Biochemist: This site on thermostable hemolysin from Pseudoalteromonas mixes long, positively charged side chains with small greasy patches and exposed loops. How does a nanobody satisfy the charges while covering the nonpolar surface?

The target sequence is: MLSVQQSHQTQVQEPAFVCTREGGQLRDRLERNIKQGFAAAYDAKISQFMPLLCELNIDDELCTLGLRSASQPLFIEQYLPASIEHFVGAKREHIFELGNLCSTHRKATLAHFVLMNEALYQVGAKYLVFCATRKVRALLKMLGVNCKEIGVANAQALQDPASWGSYYDNQPTICVVDLNEAHQRVLNTPVLFNIKQQCLQSSRELAVFLEVL

The starting nanobody is: QVQLQESGGGLVQAGESLRLSCAASGGSLTFFDMGWFRQAPGKEREFVASIEFDGRTKYAMDFVKGRFTISRDNSKNTLYLQMNSLKPEDTAVYYCAARDFLRSTRREDNYQYWGQGTQVTVSS

Predicted complex (target, then binder):
Amino acid sequence: MLSVQQSHQTQVQEPAFVCTREGGQLRDRLERNIKQGFAAAYDAKISQFMPLLCELNIDDELCTLGLRSASQPLFIEQYLPASIEHFVGAKREHIFELGNLCSTHRKATLAHFVLMNEALYQVGAKYLVFCATRKVRALLKMLGVNCKEIGVANAQALQDPASWGSYYDNQPTICVVDLNEAHQRVLNTPVLFNIKQQCLQSSRELAVFLEVL
Amino acid sequence: QVQLQESGGGLVQAGESLRLSCAASGGSLTFFDMGWFRQAPGKEREFVASIEFDGRTKYAMDFVKGRFTISRDNSKNTLYLQMNSLKPEDTAVYYCAARDFLRSTRREDNYQYWGQGTQVTVSS
């Protein structure tokens, strides 16, 4: 029995969501959590973070992730032979990159993916792009999310591949998700729709940050 | 809550084979990494083999690779350890363990769910 936690028993807790672009204690904590997660998972010593960091907490299950707009160069473009807009039919301002994903819990991760998709959709984003390990690809497959693979993330493309530890042993692949298509899946899949409804305020909060990103 | 139950242990002669099973209940193993561990009398529990959610395997030390084979059958919600060419030093209680695949690290020391163990005794 997992006790322990629920014993807490307690009453149902609402999901807690935090989001930041700025320095300060929250930003430092989120960066530290990501560093620790990548160190534990890959023996990695990452030092670069997305401009927007977010964290969802559901019953002490955490999922931290980061986002950037393709109005700036994307991290994954290091792996590609051309700019991202060559691979998707959209202007860069409608393309966002996911990174710094750190979570040990499937429930919090899935919920964060849903709220993120809904916030991006609300602000008019058309595509989400990211580097996906075999575990992330398995999560997307479980959700039934269509994911277009547009390239392999070769460690040789990086200036300091050693700082990523064993990350590239996890077969990372550059993936594209059509946010409208994913939105339709959320609407038409009861479990995902329920998550959407439970996270409405968190999605609205994230959308505010995305509008000025 | 995933619950794990081992079976298939027993007394065998050196050189013989055994197949251990670990049945899971209370949840699907589809998104779990699984492992086998063993503990001989008076010794620390040690890693034997693991198999990730997608079938990637890892074995402790070369001395068990080639004699032991870990496998899983998600349709039966069951983990297996085939042990061939058994030696007296393989005598131990064997434990099945599981962790959510997102909890995986490079180390094999953060398993969440454990079975009660099954005794394997190899006589000379």

Structural biologist: It brings its three binding loops, CDR1 to CDR3, against the target's helices around Arg106, Arg134 and Lys135 and the neighboring loop. Every structure and binding effect here is computed, not measured. Numbering runs sequentially along each chain rather than by an antibody scheme. Each trial alters the nanobody and is compared with the working design, the best so far.

Biochemist: The first trial puts leucine in place of Phe53, in CDR2.

Structural biologist: Predicted binding is greatly reduced. The phenylalanine lies against the target's Arg134, Lys135 and Ala138, whereas the leucine variant cannot be placed reliably. A flat ring probably covers the carbon stems of those basic residues better than a branched chain does.

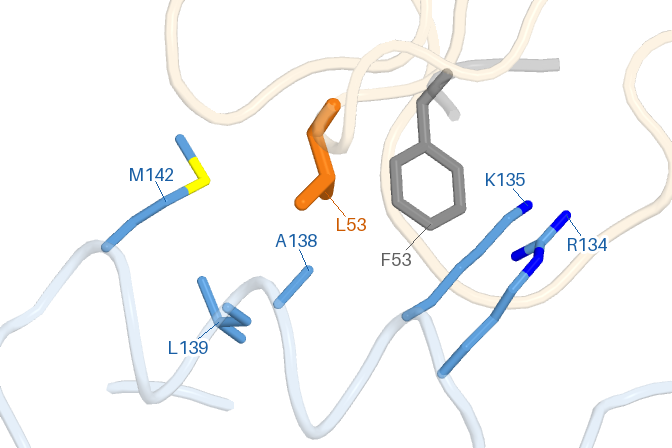
Leucine in place of Phe53 near target Arg134, Lys135 and Ala138, with the old side chain gray, the new one orange and target residues blue. The close-ups each come from a single predicted structure, whose polar contacts are dashed; the discussion ignores those that don't recur across predictions.

Biochemist: What about threonine in place of Arg103, in CDR3?

Structural biologist: That is computed to be favorable, and it becomes the working design. Both residues touch target Thr104, but the arginine hydrogen-bonds to target His105, while the threonine bonds to Thr104's backbone. Elsewhere, binder Asp33 and Glu52 gain salt bridges to target Lys135, and binder Phe31 gains a backbone hydrogen bond to target Arg106. Some CDR3 packing is lost, so the benefit may come from the interface resettling as a whole.

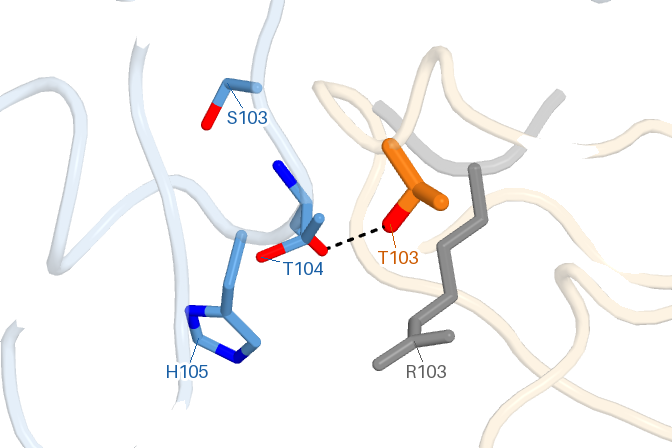
Threonine in place of Arg103, beside target Ser103, Thr104 and His105.

Biochemist: And valine in place of Thr105, further along CDR3?

Structural biologist: Predicted binding is essentially unchanged, so threonine stays. These similarly shaped residues both just graze target Ala40, suggesting that the hydroxyl matters little here. Binder Arg99 also comes near the like-charged target Lys135.

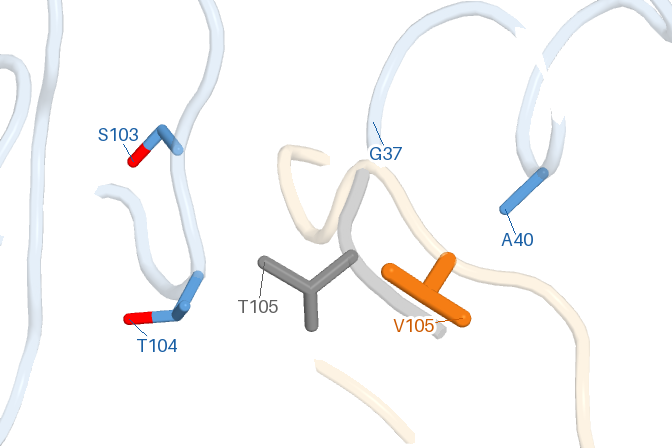
Valine in place of Thr105, near target Ala40 and Thr104.

Biochemist: Now two CDR3 swaps together: histidine in place of Asp100 and glycine in place of Ser104.

Structural biologist: This variant is expected to be a much weaker binder, and its position on the target is uncertain. Asp100 normally touches target His105 and holds target Arg106 through a salt bridge and a hydrogen bond to its backbone. Ser104 touches target Cys102 and hydrogen-bonds to target Ser103. Losing the charge or loosening the loop could each hurt, and this trial cannot separate them.

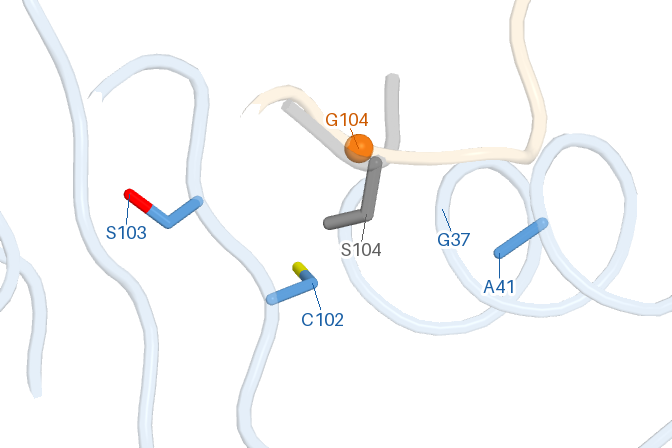
Glycine in place of Ser104, with the variant laid onto the earlier design's pose near target Cys102 and Ser103.

Biochemist: How does valine in place of Phe53 fare?

Structural biologist: It is computed to be strongly unfavorable. Valine touches target Met142 instead of Lys135 and Ala138, and the backbone hydrogen bonds from binder Phe31 and Ser104 disappear. New contacts with target Ala41 do not compensate. Valine seems too small to cover the ring's patch.

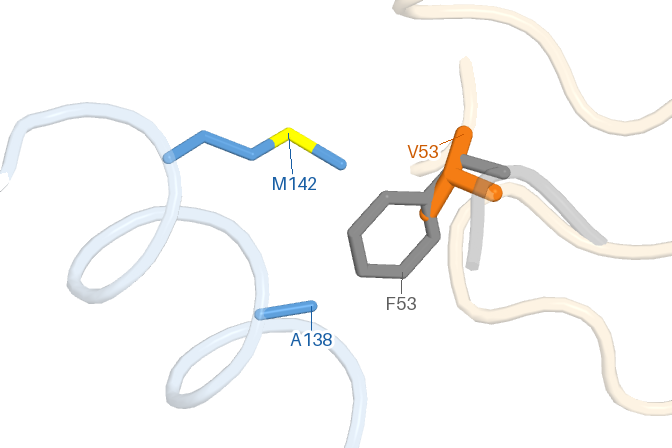
Valine in place of Phe53 near target Ala138 and Met142, with the old binder laid onto the new pose.

Biochemist: Take glutamine in place of Ser104, together with valine in place of Thr105.

Structural biologist: Predicted binding is improved, and both swaps enter the working design. Glutamine keeps the contact with target Cys102 and the backbone-to-backbone hydrogen bond with Ser103, and it extends to target Gly37 and Ala41. Valine now rests against target Thr104. Since valine alone made no real difference, glutamine's reach is the likelier cause, though the two may cooperate.

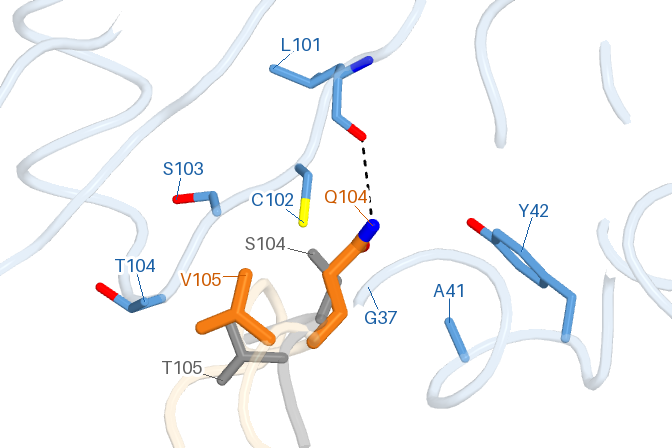
Glutamine and valine in place of Ser104 and Thr105, near target Gly37, Ala41, Cys102, Ser103 and Thr104.

Biochemist: What happens with tryptophan in place of Phe53 and threonine in place of Val105?

Structural biologist: The pair is expected to give a weaker binder, so neither is kept. Tryptophan still covers target Lys135 and Ala138 and adds Arg134, while threonine gives up target Thr104 and only brushes Ala40. Either swap could be responsible. The loss is milder than with leucine or valine at 53, which fits a preference for an aromatic ring.

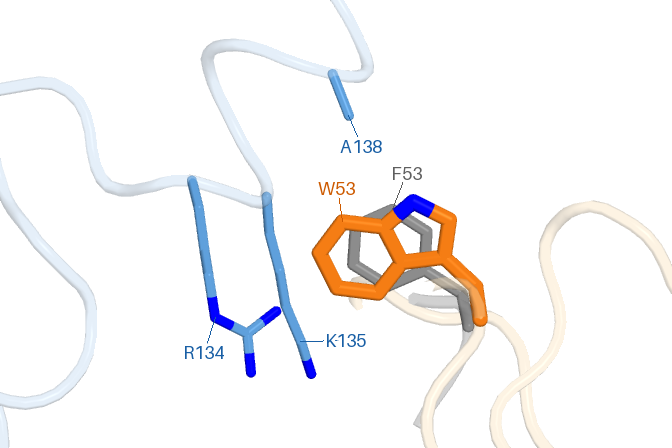
Tryptophan in place of Phe53, beside target Arg134, Lys135 and Ala138.

Biochemist: Next is glutamate in place of Asp100.

Structural biologist: Predicted binding is sharply reduced, and no dependable binding geometry emerges. The negative charge is preserved, so charge alone is evidently not enough. Aspartate's shorter length may be what lets it meet both the side chain and the backbone of target Arg106.

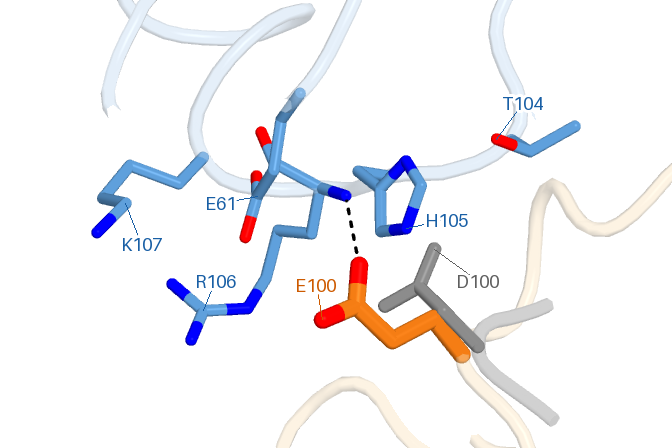
Glutamate in place of Asp100, near target His105, Arg106 and Lys107.

Biochemist: And proline in place of Asp100?

Structural biologist: That is computed to be highly unfavorable, again with no trustworthy placement. Proline cannot make aspartate's salt bridge to target Arg106, and its ring restricts the backbone, which may also distort CDR3.

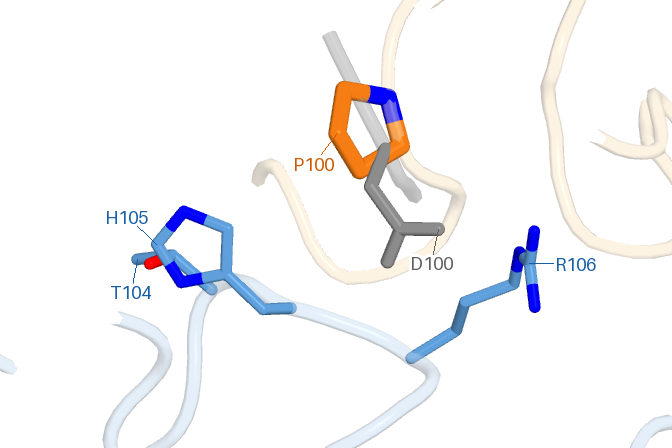
Proline in place of Asp100, near target Thr104, His105 and Arg106.

Biochemist: One residue along, what does alanine in place of Phe101 do?

Structural biologist: A far weaker binder is expected. Phe101 sits among target Arg106, Lys135 and Leu139, with its backbone hydrogen-bonded to Lys135. The alanine variant has no well-defined orientation, plausibly because a methyl group leaves that space largely empty.

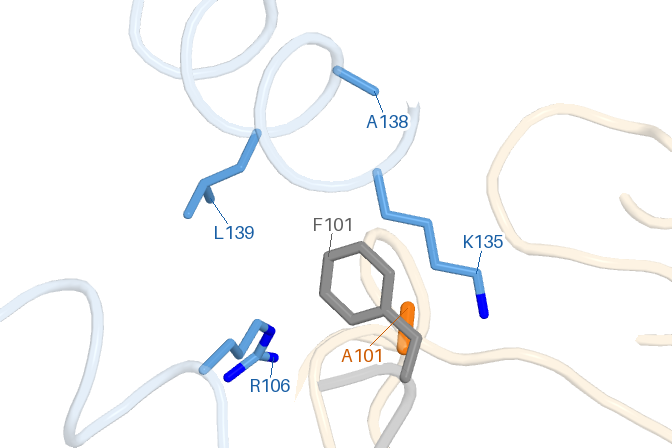
Alanine in place of Phe101, among target Arg106, Lys135, Ala138 and Leu139.

Biochemist: In CDR2, consider proline in place of Phe53.

Structural biologist: Predicted binding is heavily reduced. The nanobody shifts, and proline meets target Met142 instead of Lys135 and Ala138. Salt bridges from binder Glu52 to target Lys135 and from binder Asp54 to target Arg134 break, despite some new nonpolar contacts elsewhere. The aromatic ring may help position its acidic neighbors.

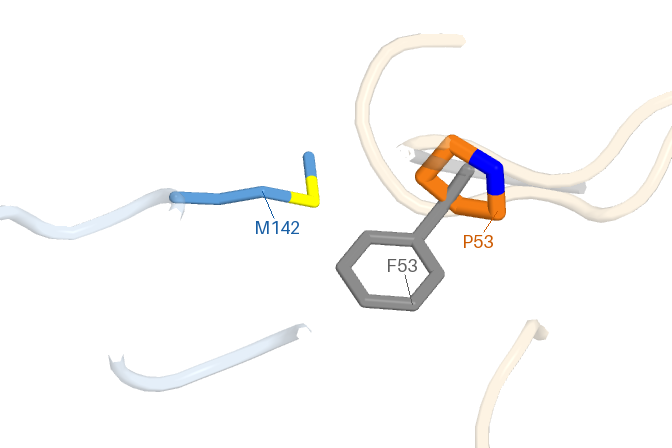
Proline in place of Phe53 near target Met142, with the old binder laid onto the new pose.

Biochemist: What about tyrosine in place of Phe101?

Structural biologist: The swap is computed to be very unfavorable. Tyrosine keeps the contacts with target Arg106 and Lys135 and adds hydrogen bonds to the backbone of Lys135 and Leu139, but it no longer packs against Leu139. Taken with alanine, this suggests a snug nonpolar space that needs filling but accommodates a hydroxyl poorly. Extra hydrogen bonds need not repay lost packing.

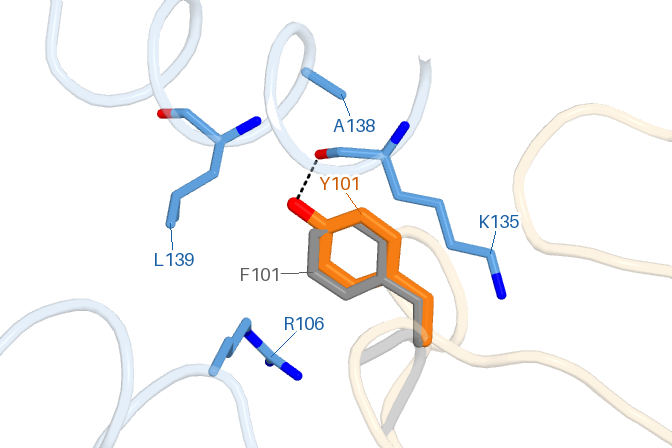
Tyrosine in place of Phe101, among target Arg106, Lys135, Ala138 and Leu139.

Biochemist: How about valine in place of Leu102, also in CDR3?

Structural biologist: Predicted binding is reduced by a large margin. Leucine reaches target Arg106, Thr109 and Lys135, while valine touches only Thr104. The nanobody moves, losing Glu52's salt bridge to target Lys135 and Gln104's backbone pairing with target Ser103. Valine is probably too short to span this gap.

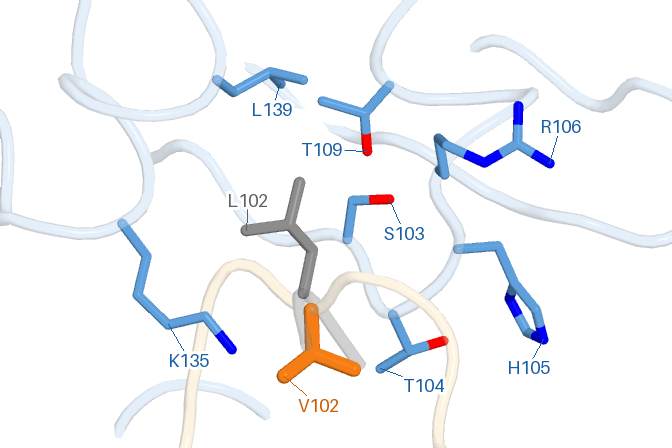
Valine in place of Leu102, near target Thr104, Arg106, Thr109 and Lys135.

Biochemist: Now tyrosine in place of Phe31, in CDR1, with isoleucine in place of Thr103.

Structural biologist: Together they are expected to make a much weaker binder. Tyrosine retains phenylalanine's contacts with target Arg106 and Met142. Isoleucine still touches target Thr104 but cannot supply threonine's hydrogen bond to its backbone, and binder Val105 loses that residue too. The contacts point toward position 103, but neither swap is tested alone.

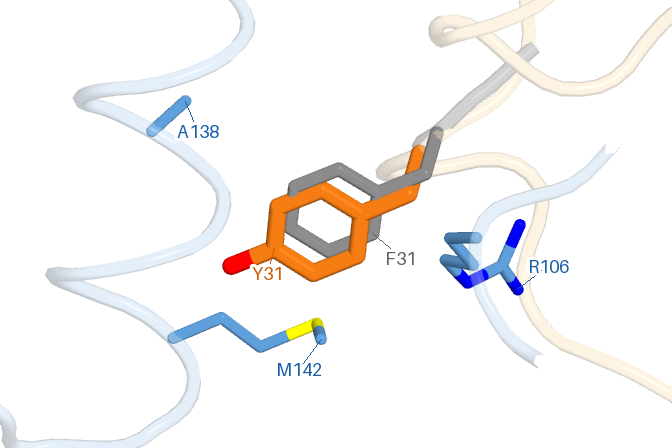
Tyrosine in place of Phe31, beside target Arg106, Ala138 and Met142.

Biochemist: What does arginine in place of Thr103 give?

Structural biologist: Predicted binding is improved, and this becomes the working design. Arginine keeps the packing and the hydrogen bond to target Thr104's backbone, and adds a salt bridge to target Glu61. In the starting design, the same arginine made neither bond. The neighboring Gln104 and Val105 may now position it differently, so an earlier preference need not survive changes nearby.

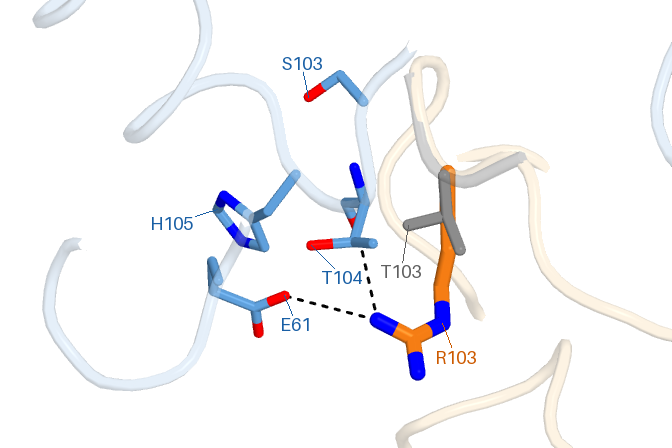
Arginine in place of Thr103, near target Glu61, Thr104 and His105.

Biochemist: And histidine in place of Asp100, on its own?

Structural biologist: It is computed to be severely unfavorable, leaving the complex poorly defined. Bulkier and mostly neutral, histidine presumably cannot reproduce aspartate's hold on target Arg106. This swap could therefore explain the earlier loss alongside glycine, whose own effect remains unknown.

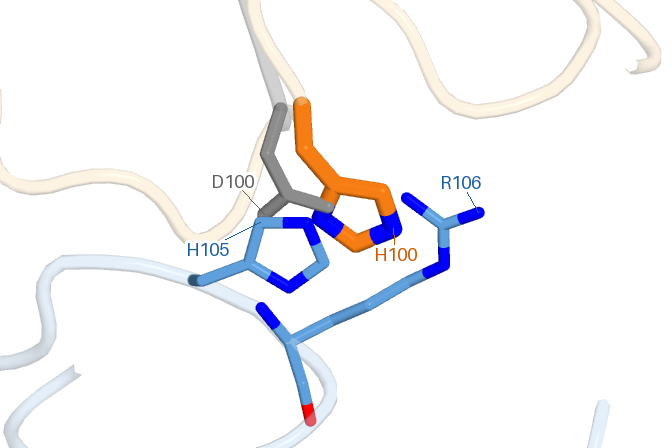
Histidine in place of Asp100, with the variant laid onto the earlier design's pose near target His105 and Arg106.

Biochemist: Then take glutamine in place of Arg103, with serine in place of Gln104.

Structural biologist: Predicted binding is greatly reduced. Glutamine at 103 touches target Thr104 but loses both the bond to its backbone and the Glu61 salt bridge. Serine keeps the hydrogen bonds to target Ser103 but gives up Gly37, Ala41 and Cys102. Both positions lose contacts, so the cost cannot be assigned to just one.

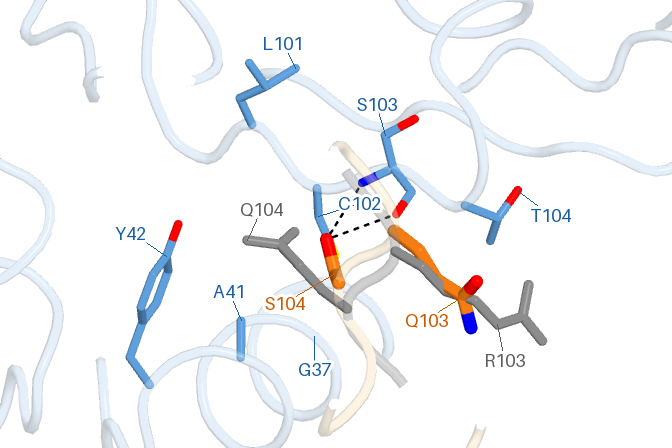
Glutamine and serine in place of Arg103 and Gln104, near target Gly37, Ala41, Cys102, Ser103 and Thr104.

Biochemist: Which design comes out best overall?

Structural biologist: The one with glutamine in place of Ser104, valine in place of Thr105, and Arg103 restored. Its interface is confidently modelled, and it is expected to be a much stronger binder than the starting nanobody.

Its sequence is: QVQLQESGGGLVQAGESLRLSCAASGGSLTFFDMGWFRQAPGKEREFVASIEFDGRTKYAMDFVKGRFTISRDNSKNTLYLQMNSLKPEDTAVYYCAARDFLRQVRREDNYQYWGQGTQVTVSS

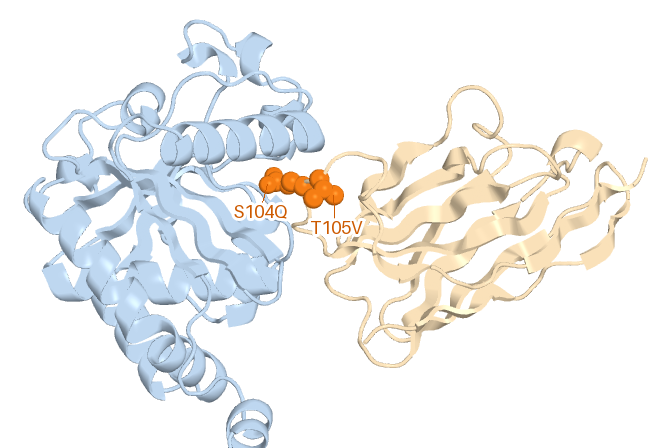
The whole final complex, with the target pale blue, the binder pale orange and the side chains that differ from the start shown as orange spheres.

Biochemist: So what does this target want from a binder?

Structural biologist: The predictions favor acids paired with its basic residues, alongside closely fitted nonpolar groups. On the binder, position 100 needs aspartate to hold target Arg106, 53 prefers phenylalanine over target Lys135 and Ala138, 101 needs phenylalanine against target Leu139, and 102 needs leucine's reach. Binder Asp33, Glu52 and Asp54 pair with target Lys135 and Arg134, though no trial varies them.

Along the target's loop, they favor a side chain at binder 103 that bonds to Thr104's backbone, ideally arginine reaching Glu61. Next to it, they favor glutamine at 104, extending to target Gly37 and Ala41, together with valine at 105.

They argue against nonaromatic replacements at 53, shorter side chains at 101 or 102, a hydroxyl on the ring at 101, and replacing Asp100, even with glutamate.